# Antibody mutations against a single-stranded DNA-binding protein

Our target is the single-stranded DNA-binding protein of Amedibacterium intestinale.

Target sequence: MNLSVFVGNVKEKPELMETPNGKFYAKVVISVERAFQNSEGITERDDIEFIFWNGLAKPFVDGVEKGSIVSVKARVQSRKYKNTKKETKLDYEFIVEKYSILVDKK

Starting antibody Fv, numbered sequentially along each chain: VH: EVKLVESGGGLVQPGGSLSLSCAASGFDISYFGMTWVRQPPGKALEWLALIRNELRGETTEYSASVKGRFTISRDNSQSILYLQMNALRAEDSATYYCTRVVNPLKLFLYWGQGTTLTVSS VL: DIQMTQSPASLSVSVGETVTITCRATKNIDDDLAWYQQKQGRSPQLLVYAADKLIDGVPSRFSGSGSGTQFSLRINSLQSEDFGNYYCQHNKNPPFTFGGGTKLEIK

Predicted complex (target, then binder):
């Protein structure tokens, strides 16, 4: 079972991108509010990057602006890479499976 | 299927002007940077000009060889890229290609077939 | 501006040979380098991106390598369809300059 669900604000208008093999995608940072306040009474936010592939990418890019409120259902996928010291590092990607645009920026 | 078709090439006298067009189909050009590249007969490819996508404000860049003489522009609603060429010289004789810039790597993945300009007195 | 120096300018070789084409940048371009093949009378086609990654459908006899300022394209066991012109190009930032090209001819 690999499932995550987020609601948040699109941080910047996303750009439609394309792989060298012709697949569309978009990388979108969504600002997600924490469900609790810190010790100073402030509700902090997390900036989480999501990847929209293929048929999801273009409609999402067309449908949102900076500040749009969206919900995303995503799976977490691991990614291994080598840093400048040629050490293998592990990173994670959030791959969007479904989304809803709740409020567009006007 | 992405398709790019250049047109408008021909014979022009030195000092003359000519406008090239590139008709794009199979994609919405407003999402992409578009660029012009030329190749004189038997010589190397030379990058000329870039117009960035609509999100990036359609800002333009030029090679030093054509800056001030050539103007890249486009009509997103008609899906046409343009290159206005003024003060033409013999060394501008070439085949001119339009191509789409693929972000984020800025690759020139799709090319037209080219249109040929000859500048001759 | 970043300039690209490509060598050799031409090669005359036989089918089955291995060739290496080199490309040097005047400034660090990390791995932002592409290789193109152009056959006579045709438009260029992208072969390699990010210095060492092949476009789908490009035969494995092609390989790209390098980073920073020094780059190579190697073609093992050259086939008759591989003859033509080859260009490197950096994709770091405008101007996106090309190398001077390498003409690969059958001996």
């Amino acid at each position: 079972m690999n499932l995550s669900v987020f609601v948040g604000n699109v941080k910047e208008k996303p750009e439609l991108m394309e792989t060298p093999n012709g697949k569309f995608y978009a990388k979108v940072v969504i600002s997600v509010e924490r469900a609790f306040q810190n010790s100073e009474g402030i509700t902090e936010r997390d900036d989480i990057e999501f990847i929209f592939w293929n048929g999801l990418a273009k409609p999402f890019v067309d449908g949102v602006e900076k500040g749009s409120i969206v919900s995303v259902k995503a799976r977490v996928q691991s990614r291994k890479y080598k840093n400048t010291k040629k050490e293998t590092k592990l990173d994670y990607e959030f791959i969007v499976e479904k989304y809803s645009i709740l409020v567009d920026k006007k | 299927e992405v398709k790019l078709v250049e047109s408008g090439g021909g014979l022009v006298q030195p000092g003359g002007s000519l406008s090239l067009s590139c008709a794009a189909s199979g994609f919405d050009i407003s999402y992409f940077g578009m660029t012009w590249v030329r190749q004189p007969p038997g010589k190397a490819l030379e990058w000329l000009a870039l117009i960035r996508n609509e999100l990036r404000g359609e800002t333009t860049e030029y090679s030093a060889s054509v800056k001030g003489r050539f103007t890249i522009s486009r009509d997103n609603s008609q899906s046409i890229l343009y290159l206005q060429m003024n003060a033409l010289r013999a060394e501008d004789s070439a085949t001119y290609y339009c191509t789409r810039v693929v972000n984020p790597l800025k690759l020139f993945l799709y090319w037209g077939q080219g249109t040929t300009l000859t500048v001759s007195s | 501006d970043i300039q690209m120096t490509q060598s050799p300018a031409s090669l005359s070789v036989s089918v089955g040979e291995t060739v290496t084409i080199t490309c040097r940048a005047t400034k660090n371009i990390d791995d932002d380098l592409a290789w193109y093949q152009q056959k006579q009378g045709r438009s260029p086609q992208l072969l390699v991106y990010a210095a060492d990654k092949l476009i789908d459908g490009v035969p494995s006899r092609f390989s790209g390598s390098g980073s920073g300022t020094q780059f190579s394209l190697r073609i093992n066991s050259l086939q008759s369809e591989d003859f033509g012109n080859y260009y490197c190009q950096h994709n770091k930032n405008p101007p996106f300059t090309f190398g001077g090209g390498t003409k690969l001819e059958i001996k």

Every structure and outcome here is a computed prediction, untested at the bench.

## H:Trp31, H:Ser32 and H:Lys56

We begin with tryptophan in place of H:Tyr31, serine in place of H:Phe32 and lysine in place of H:Arg56. For this variant, predicted affinity declines sharply. H: and L: mark the antibody's heavy and light chains; unprefixed residues are the target's.

In CDR-H1, tryptophan lacks tyrosine's hydrogen bond to Asp62, and serine gives up phenylalanine's contact with Phe24. Lysine preserves the salt bridge from CDR-H2 to Glu15, so I suspect the CDR-H1 losses. The starting design remains our baseline.

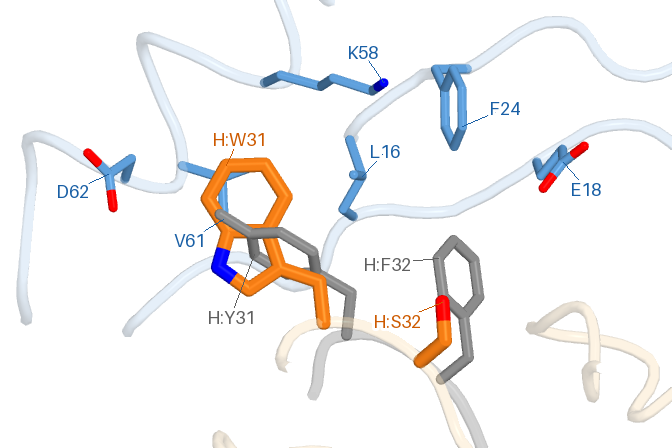
Tryptophan in place of H:Tyr31 and serine in place of H:Phe32, near Leu16, Phe24 and Asp62, with old side chains gray, new ones orange and target residues blue. In every panel, a dashed line is a polar contact in that particular model; only those that persist from model to model count as bonds in the text.

## H:Asp31, H:His55 and H:Glu105

With aspartate in place of H:Tyr31, histidine in place of H:Leu55 and glutamate in place of H:Leu105, predicted binding rises.

Aspartate trades the hydrogen bond to Asp62 for a salt bridge to Lys58, and H:Asp28 forms another. Histidine adds a hydrogen bond to the Lys13 backbone, which leucine's side chain cannot make. In CDR-H3, glutamate rests on Pro20, which leucine only grazed. These gains apparently outweigh having both aspartates near the negative Asp62 and losing H:Asn103's hydrogen bond to Glu15. All three mutations enter the baseline.

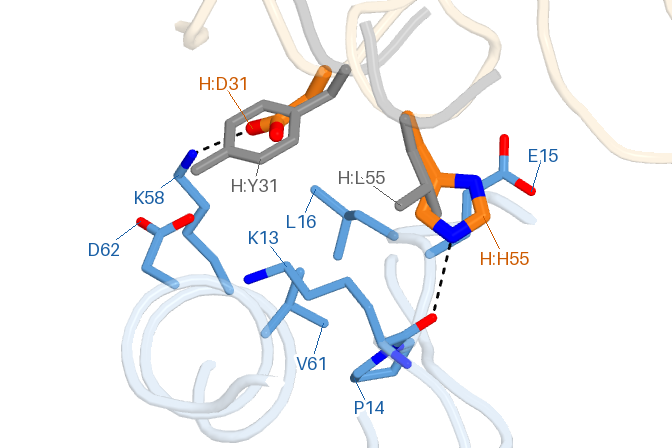
Aspartate in place of H:Tyr31 and histidine in place of H:Leu55, with Lys13, Glu15, Lys58 and Asp62.

## H:Arg55, H:Ile107 and H:Tyr109

Next come arginine in place of H:His55, isoleucine in place of H:Leu107 and tyrosine in place of H:Leu109. Against the target, this form is predicted to perform far worse than the baseline.

Arginine keeps the backbone hydrogen bond and adds a salt bridge to Glu15. But both CDR-H3 leucines lay against Pro20, and their replacements largely let go, which may be the greater cost.

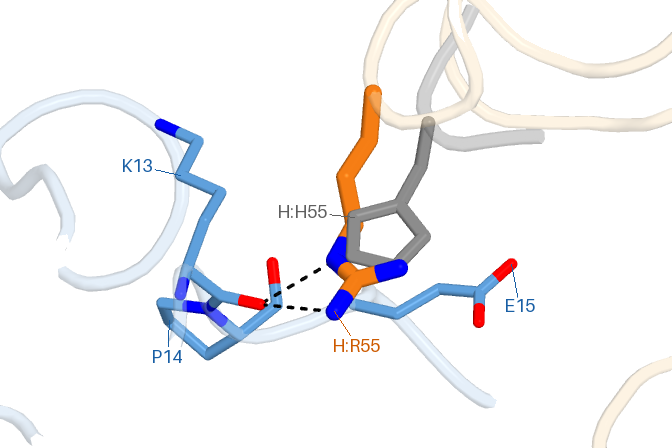
Arginine in place of H:His55, beside Lys13, Pro14 and Glu15.

## H:Ser53, H:Ser55 and H:Lys56

For the variant with serine in place of both H:Asn53 and H:His55, and lysine in place of H:Arg56, computed affinity drops steeply.

Lysine still pairs with Glu15, but the serines seem too short: asparagine's hydrogen bond to Glu15 disappears, along with all of histidine's contacts.

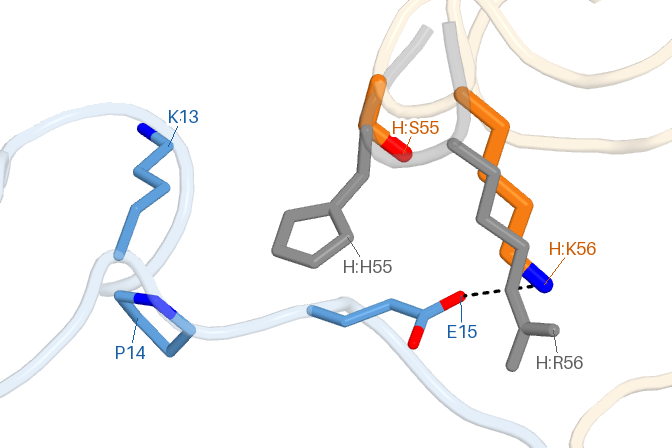
Serine in place of H:His55 and lysine in place of H:Arg56, with Lys13 and Glu15.

## H:Arg55, H:Tyr102 and L:Met49

With arginine in place of H:His55, tyrosine in place of H:Val102 and methionine in place of L:Tyr49, predicted binding falls a long way.

Valine sat against Glu18, and the framework tyrosine against Pro20. The new complex cannot be modelled reliably, so we have no contacts to explain the fall.

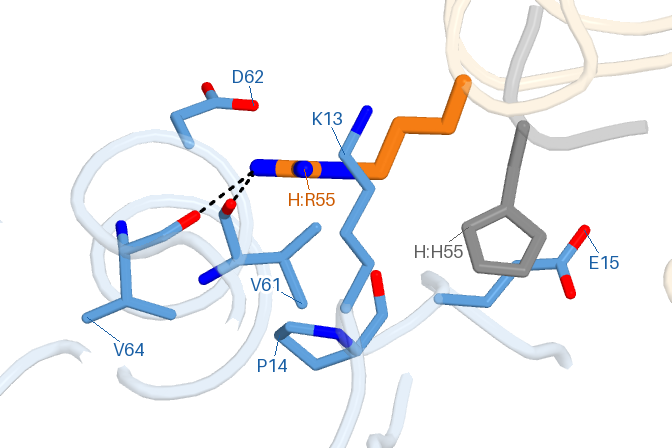
Arginine in place of H:His55, shown with Lys13, Pro14 and Glu15.

## H:His103 and H:Glu104

Now take histidine in place of H:Asn103 and glutamate in place of H:Pro104. This form is expected to perform on a par with the baseline.

Position 103 bonds to Glu18 backbone to backbone, which needs no particular side chain. Histidine also reaches Pro20, and glutamate takes over proline's contact with Met17. We carry neither forward.

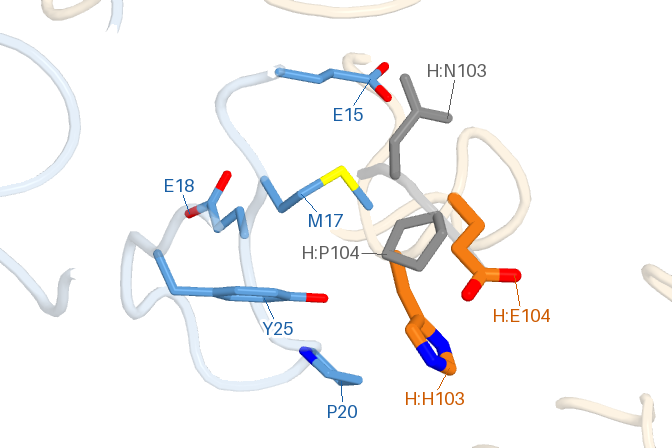
Histidine in place of H:Asn103 and glutamate in place of H:Pro104, with Met17, Glu18 and Pro20.

## H:Ile55, H:Tyr102 and L:Gly49

For isoleucine in place of H:His55, tyrosine in place of H:Val102 and glycine in place of L:Tyr49, modelled affinity declines heavily.

Isoleucine touches Lys13 and Glu15 but cannot supply histidine's hydrogen bond, and glycine leaves Pro20. Tyrosine still meets Glu18, while H:Tyr110 loses its hydrogen bond there. Any of the three mutations could be responsible.

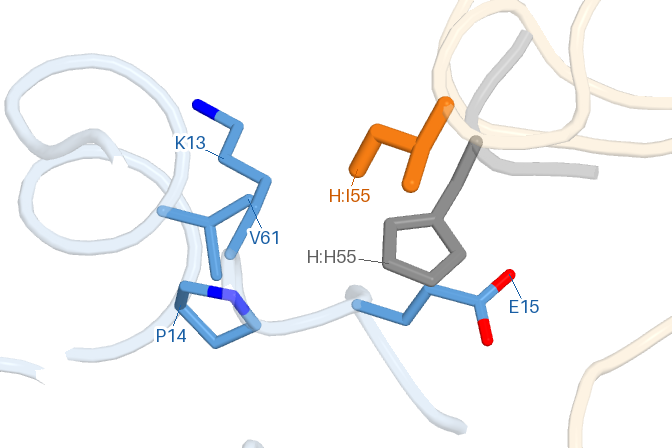
Isoleucine in place of H:His55, next to Lys13 and Glu15.

## H:Leu29, L:Ser49 and L:Gly93

With leucine in place of H:Ile29, serine in place of L:Tyr49 and glycine in place of L:Asn93, predicted binding rises.

Serine holds the Pro20 contact with much less bulk. The other two positions make no lasting target contact before or after, and CDR-H1 actually sheds some packing, so the contacts don't explain this gain. This is our new baseline.

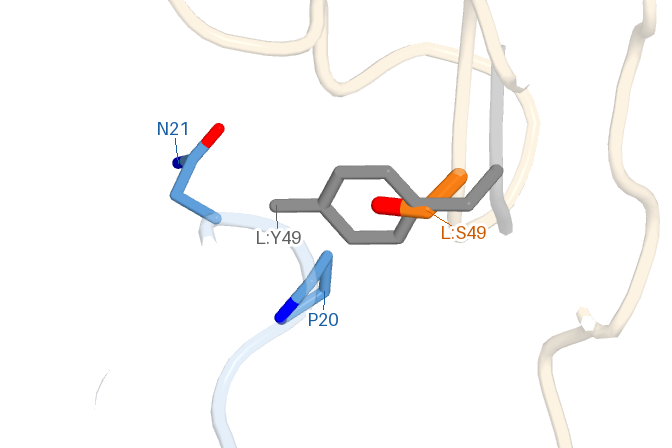
Serine in place of L:Tyr49, with Pro20 and Asn21.

## H:Ser55, H:Trp102 and H:Phe109

Here we have serine in place of H:His55, tryptophan in place of H:Val102 and phenylalanine in place of H:Leu109. Its predicted performance is far below the baseline's.

No dependable binding geometry emerges. The two rings may crowd Glu18 and Pro20, but that is conjecture, and histidine is gone too.

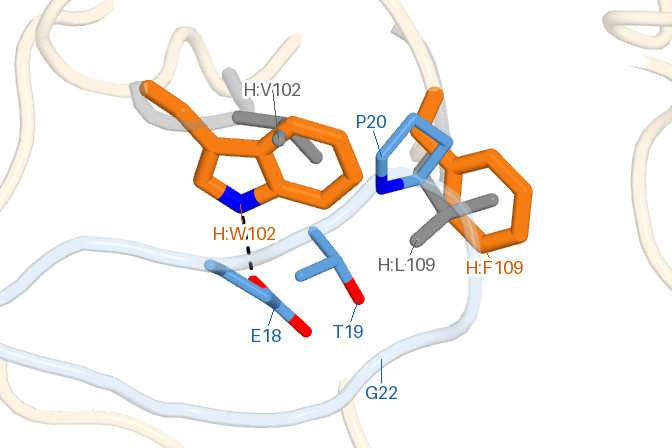
Tryptophan in place of H:Val102 and phenylalanine in place of H:Leu109, with Glu18 and Pro20.

## H:Tyr32, H:Asp105 and H:Tyr109

For tyrosine in place of both H:Phe32 and H:Leu109, with aspartate in place of H:Glu105, expected affinity declines sharply.

The original residues touched Phe24 and Pro20. An added hydroxyl or a shortened acid looks modest, yet the antibody's placement becomes too uncertain to read contacts from.

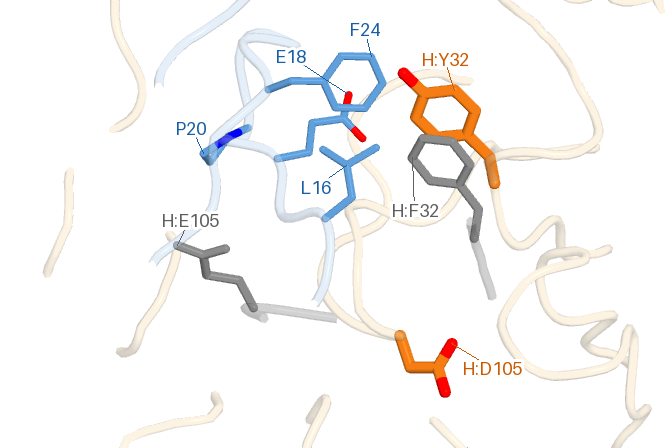
Tyrosine in place of H:Phe32 and aspartate in place of H:Glu105, with Pro20 and Phe24.

## H:Tyr31, H:Val55 and H:Leu105

With tyrosine in place of H:Asp31, valine in place of H:His55 and leucine in place of H:Glu105, computed binding falls steeply.

Tyrosine regains its hydrogen bond to Asp62, but both salt bridges to Lys58 vanish. Valine only brushes histidine's old site. Leucine still covers Pro20, so the lost polar contacts are the likelier cause.

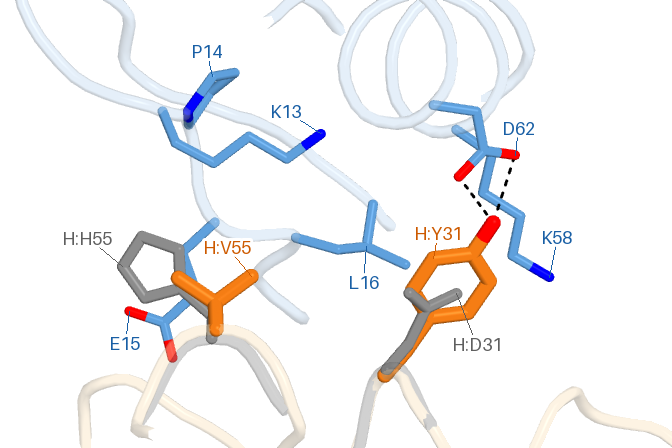
Tyrosine in place of H:Asp31 and valine in place of H:His55, with Lys13, Glu15, Lys58 and Asp62.

## H:Tyr31 and H:Pro55

The form with tyrosine in place of H:Asp31 and proline in place of H:His55 is predicted to perform far worse than the baseline.

Again the Lys58 salt bridges give way to a hydrogen bond with Asp62, and proline makes no steady contact. H:Glu105 is intact this time, so the changes at 31 and 55 suffice for a large loss.

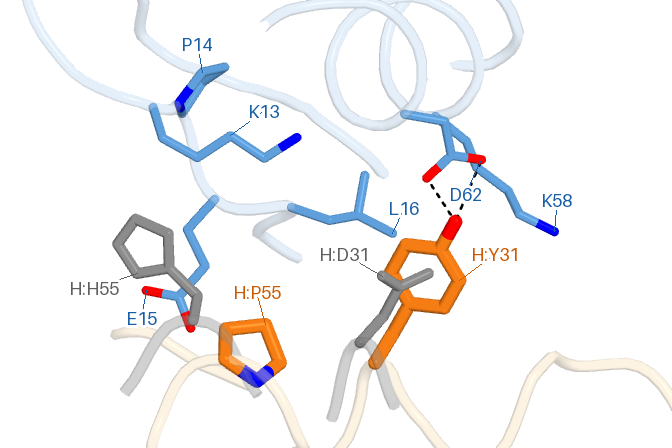
Tyrosine in place of H:Asp31 and proline in place of H:His55, with Lys13, Glu15, Lys58 and Asp62.

## H:Tyr102 and H:Tyr103

For tyrosine in place of both H:Val102 and H:Asn103, predicted affinity declines greatly.

The backbone bond to Glu18 survives. H:Tyr102 spreads onto Thr19 and Pro20, while H:Leu107 leaves Pro20 and H:Tyr110 loses its bond to Glu18. Every design with a ring at 102 has fared badly, which suggests limited room, though none tests that mutation alone.

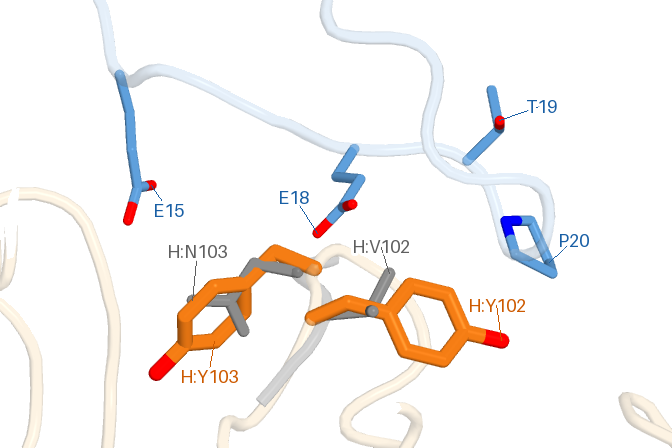
Tyrosine in place of H:Val102 and H:Asn103, along Glu18, Thr19 and Pro20.

## H:Trp107 and L:Arg49

With tryptophan in place of H:Leu107 and arginine in place of L:Ser49, modelled binding falls.

Arginine maintains contact with Pro20, but tryptophan only skims it. In CDR-L2, L:Ile55 comes off Pro20 and L:Asp56 loses a backbone hydrogen bond to Asn21. The extra bulk probably pushes these neighbors away.

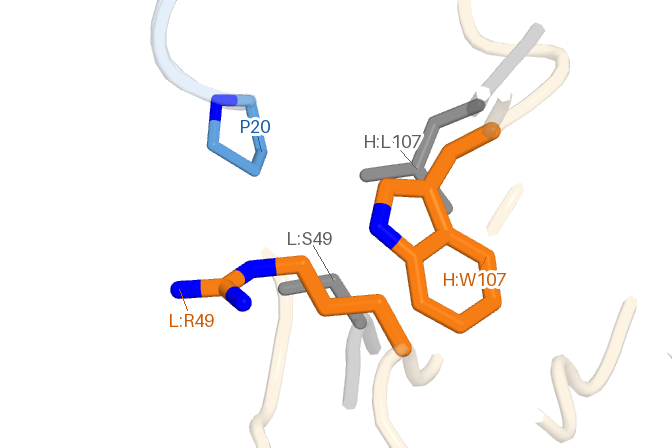
Tryptophan in place of H:Leu107 and arginine in place of L:Ser49, around Pro20.

## H:Ala102 and H:Val107

Now consider alanine in place of H:Val102 and valine in place of H:Leu107. This form is predicted to outperform the baseline.

Both smaller residues keep their partners, Glu18 and Pro20 respectively, and H:Leu109 now reaches Glu18 too. The loop may be settling more snugly, even though H:Tyr110 loses its hydrogen bond. Both mutations join the baseline.

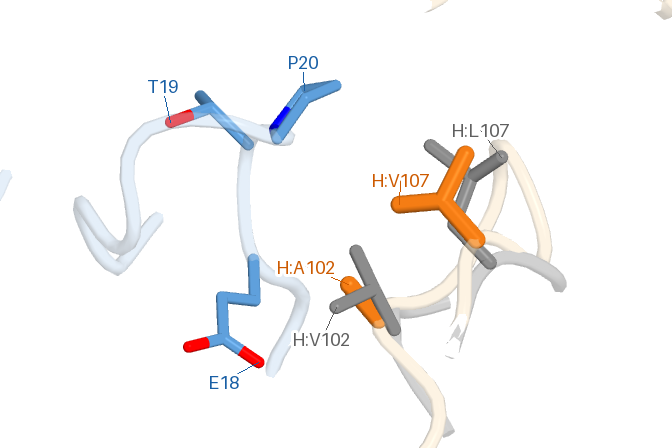
Alanine in place of H:Val102 and valine in place of H:Leu107, with Glu18, Thr19 and Pro20.

## H:Tyr55, H:Met103 and H:Ile109

For tyrosine in place of H:His55, methionine in place of H:Asn103 and isoleucine in place of H:Leu109, predicted affinity holds steady.

Tyrosine reproduces histidine's contacts, including the Lys13 hydrogen bond, and adds Pro14. Methionine keeps the backbone bond to Glu18, and isoleucine touches Glu18 and Pro20 as leucine did. The baseline stands.

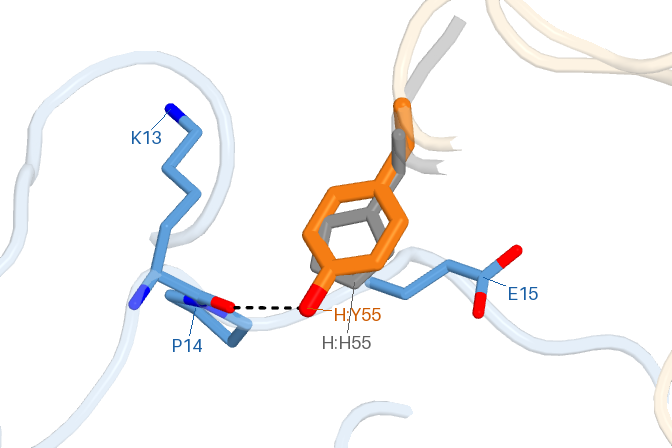
Tyrosine in place of H:His55, with Lys13, Pro14 and Glu15.

## H:Met31 and H:Ile55

With methionine in place of H:Asp31 and isoleucine in place of H:His55, expected binding falls.

Both fit against the target, methionine at Leu16 and Lys58, isoleucine at Lys13 and Glu15. But the two salt bridges to Lys58 and the Lys13 hydrogen bond are gone, and nonpolar contact apparently cannot replace them.

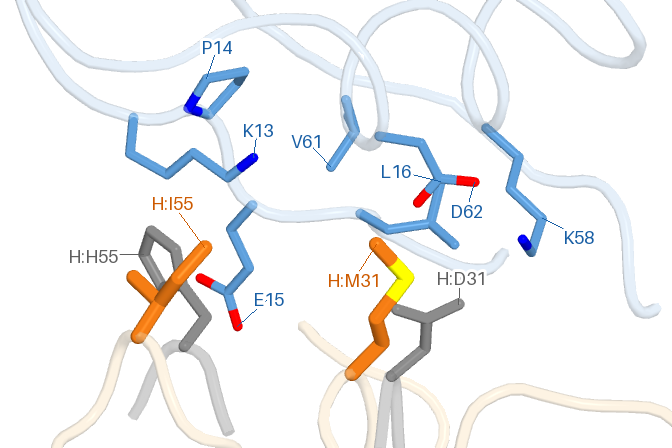
Methionine in place of H:Asp31 and isoleucine in place of H:His55, with Lys13, Glu15, Leu16 and Lys58.

## What this target wants

The best design carries H:Leu29, H:Asp31, H:His55, H:Ala102, H:Glu105, H:Val107, L:Ser49 and L:Gly93. Its interface is modelled with confidence, and it is predicted to bind far better than the start.

Final sequence: VH: EVKLVESGGGLVQPGGSLSLSCAASGFDLSDFGMTWVRQPPGKALEWLALIRNEHRGETTEYSASVKGRFTISRDNSQSILYLQMNALRAEDSATYYCTRVANPEKVFLYWGQGTTLTVSS VL: DIQMTQSPASLSVSVGETVTITCRATKNIDDDLAWYQQKQGRSPQLLVSAADKLIDGVPSRFSGSGSGTQFSLRINSLQSEDFGNYYCQHNKGPPFTFGGGTKLEIK

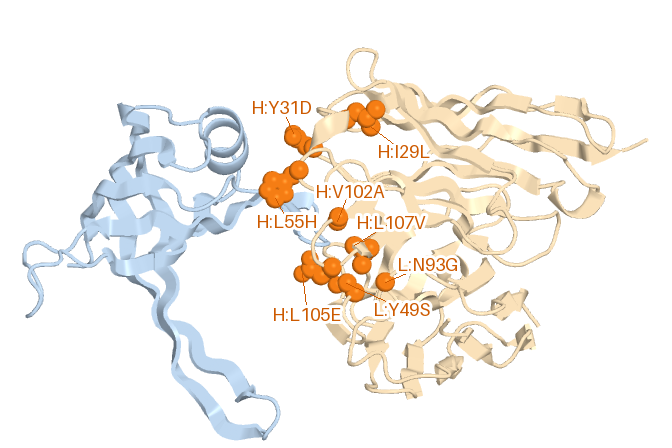
The final complex, with the target pale blue, the antibody pale orange and side chains that differ from the start as orange spheres.

The predictions favor acids at H:28 and H:31 to pair with Lys58, and phenylalanine at H:32 against Phe24. At H:55 they favor a ring that can hydrogen-bond to the Lys13 backbone, histidine or tyrosine, with H:Asn53 and H:Arg56 holding Glu15.

At Glu18, they favor keeping the H:Arg100 salt bridge and the backbone bond from H:103, with a small residue at H:102. Around Pro20, they prefer valine at H:107, leucine or isoleucine at H:109 and serine at L:49, alongside H:Glu105 and L:Ile55, while L:Asp56 bonds to Asn21.

They argue against aromatic bulk at H:102, H:107 and H:109, and against giving up the polar contacts at H:31 and H:55. Since these mutations always came in groups, each single-position preference remains an inference.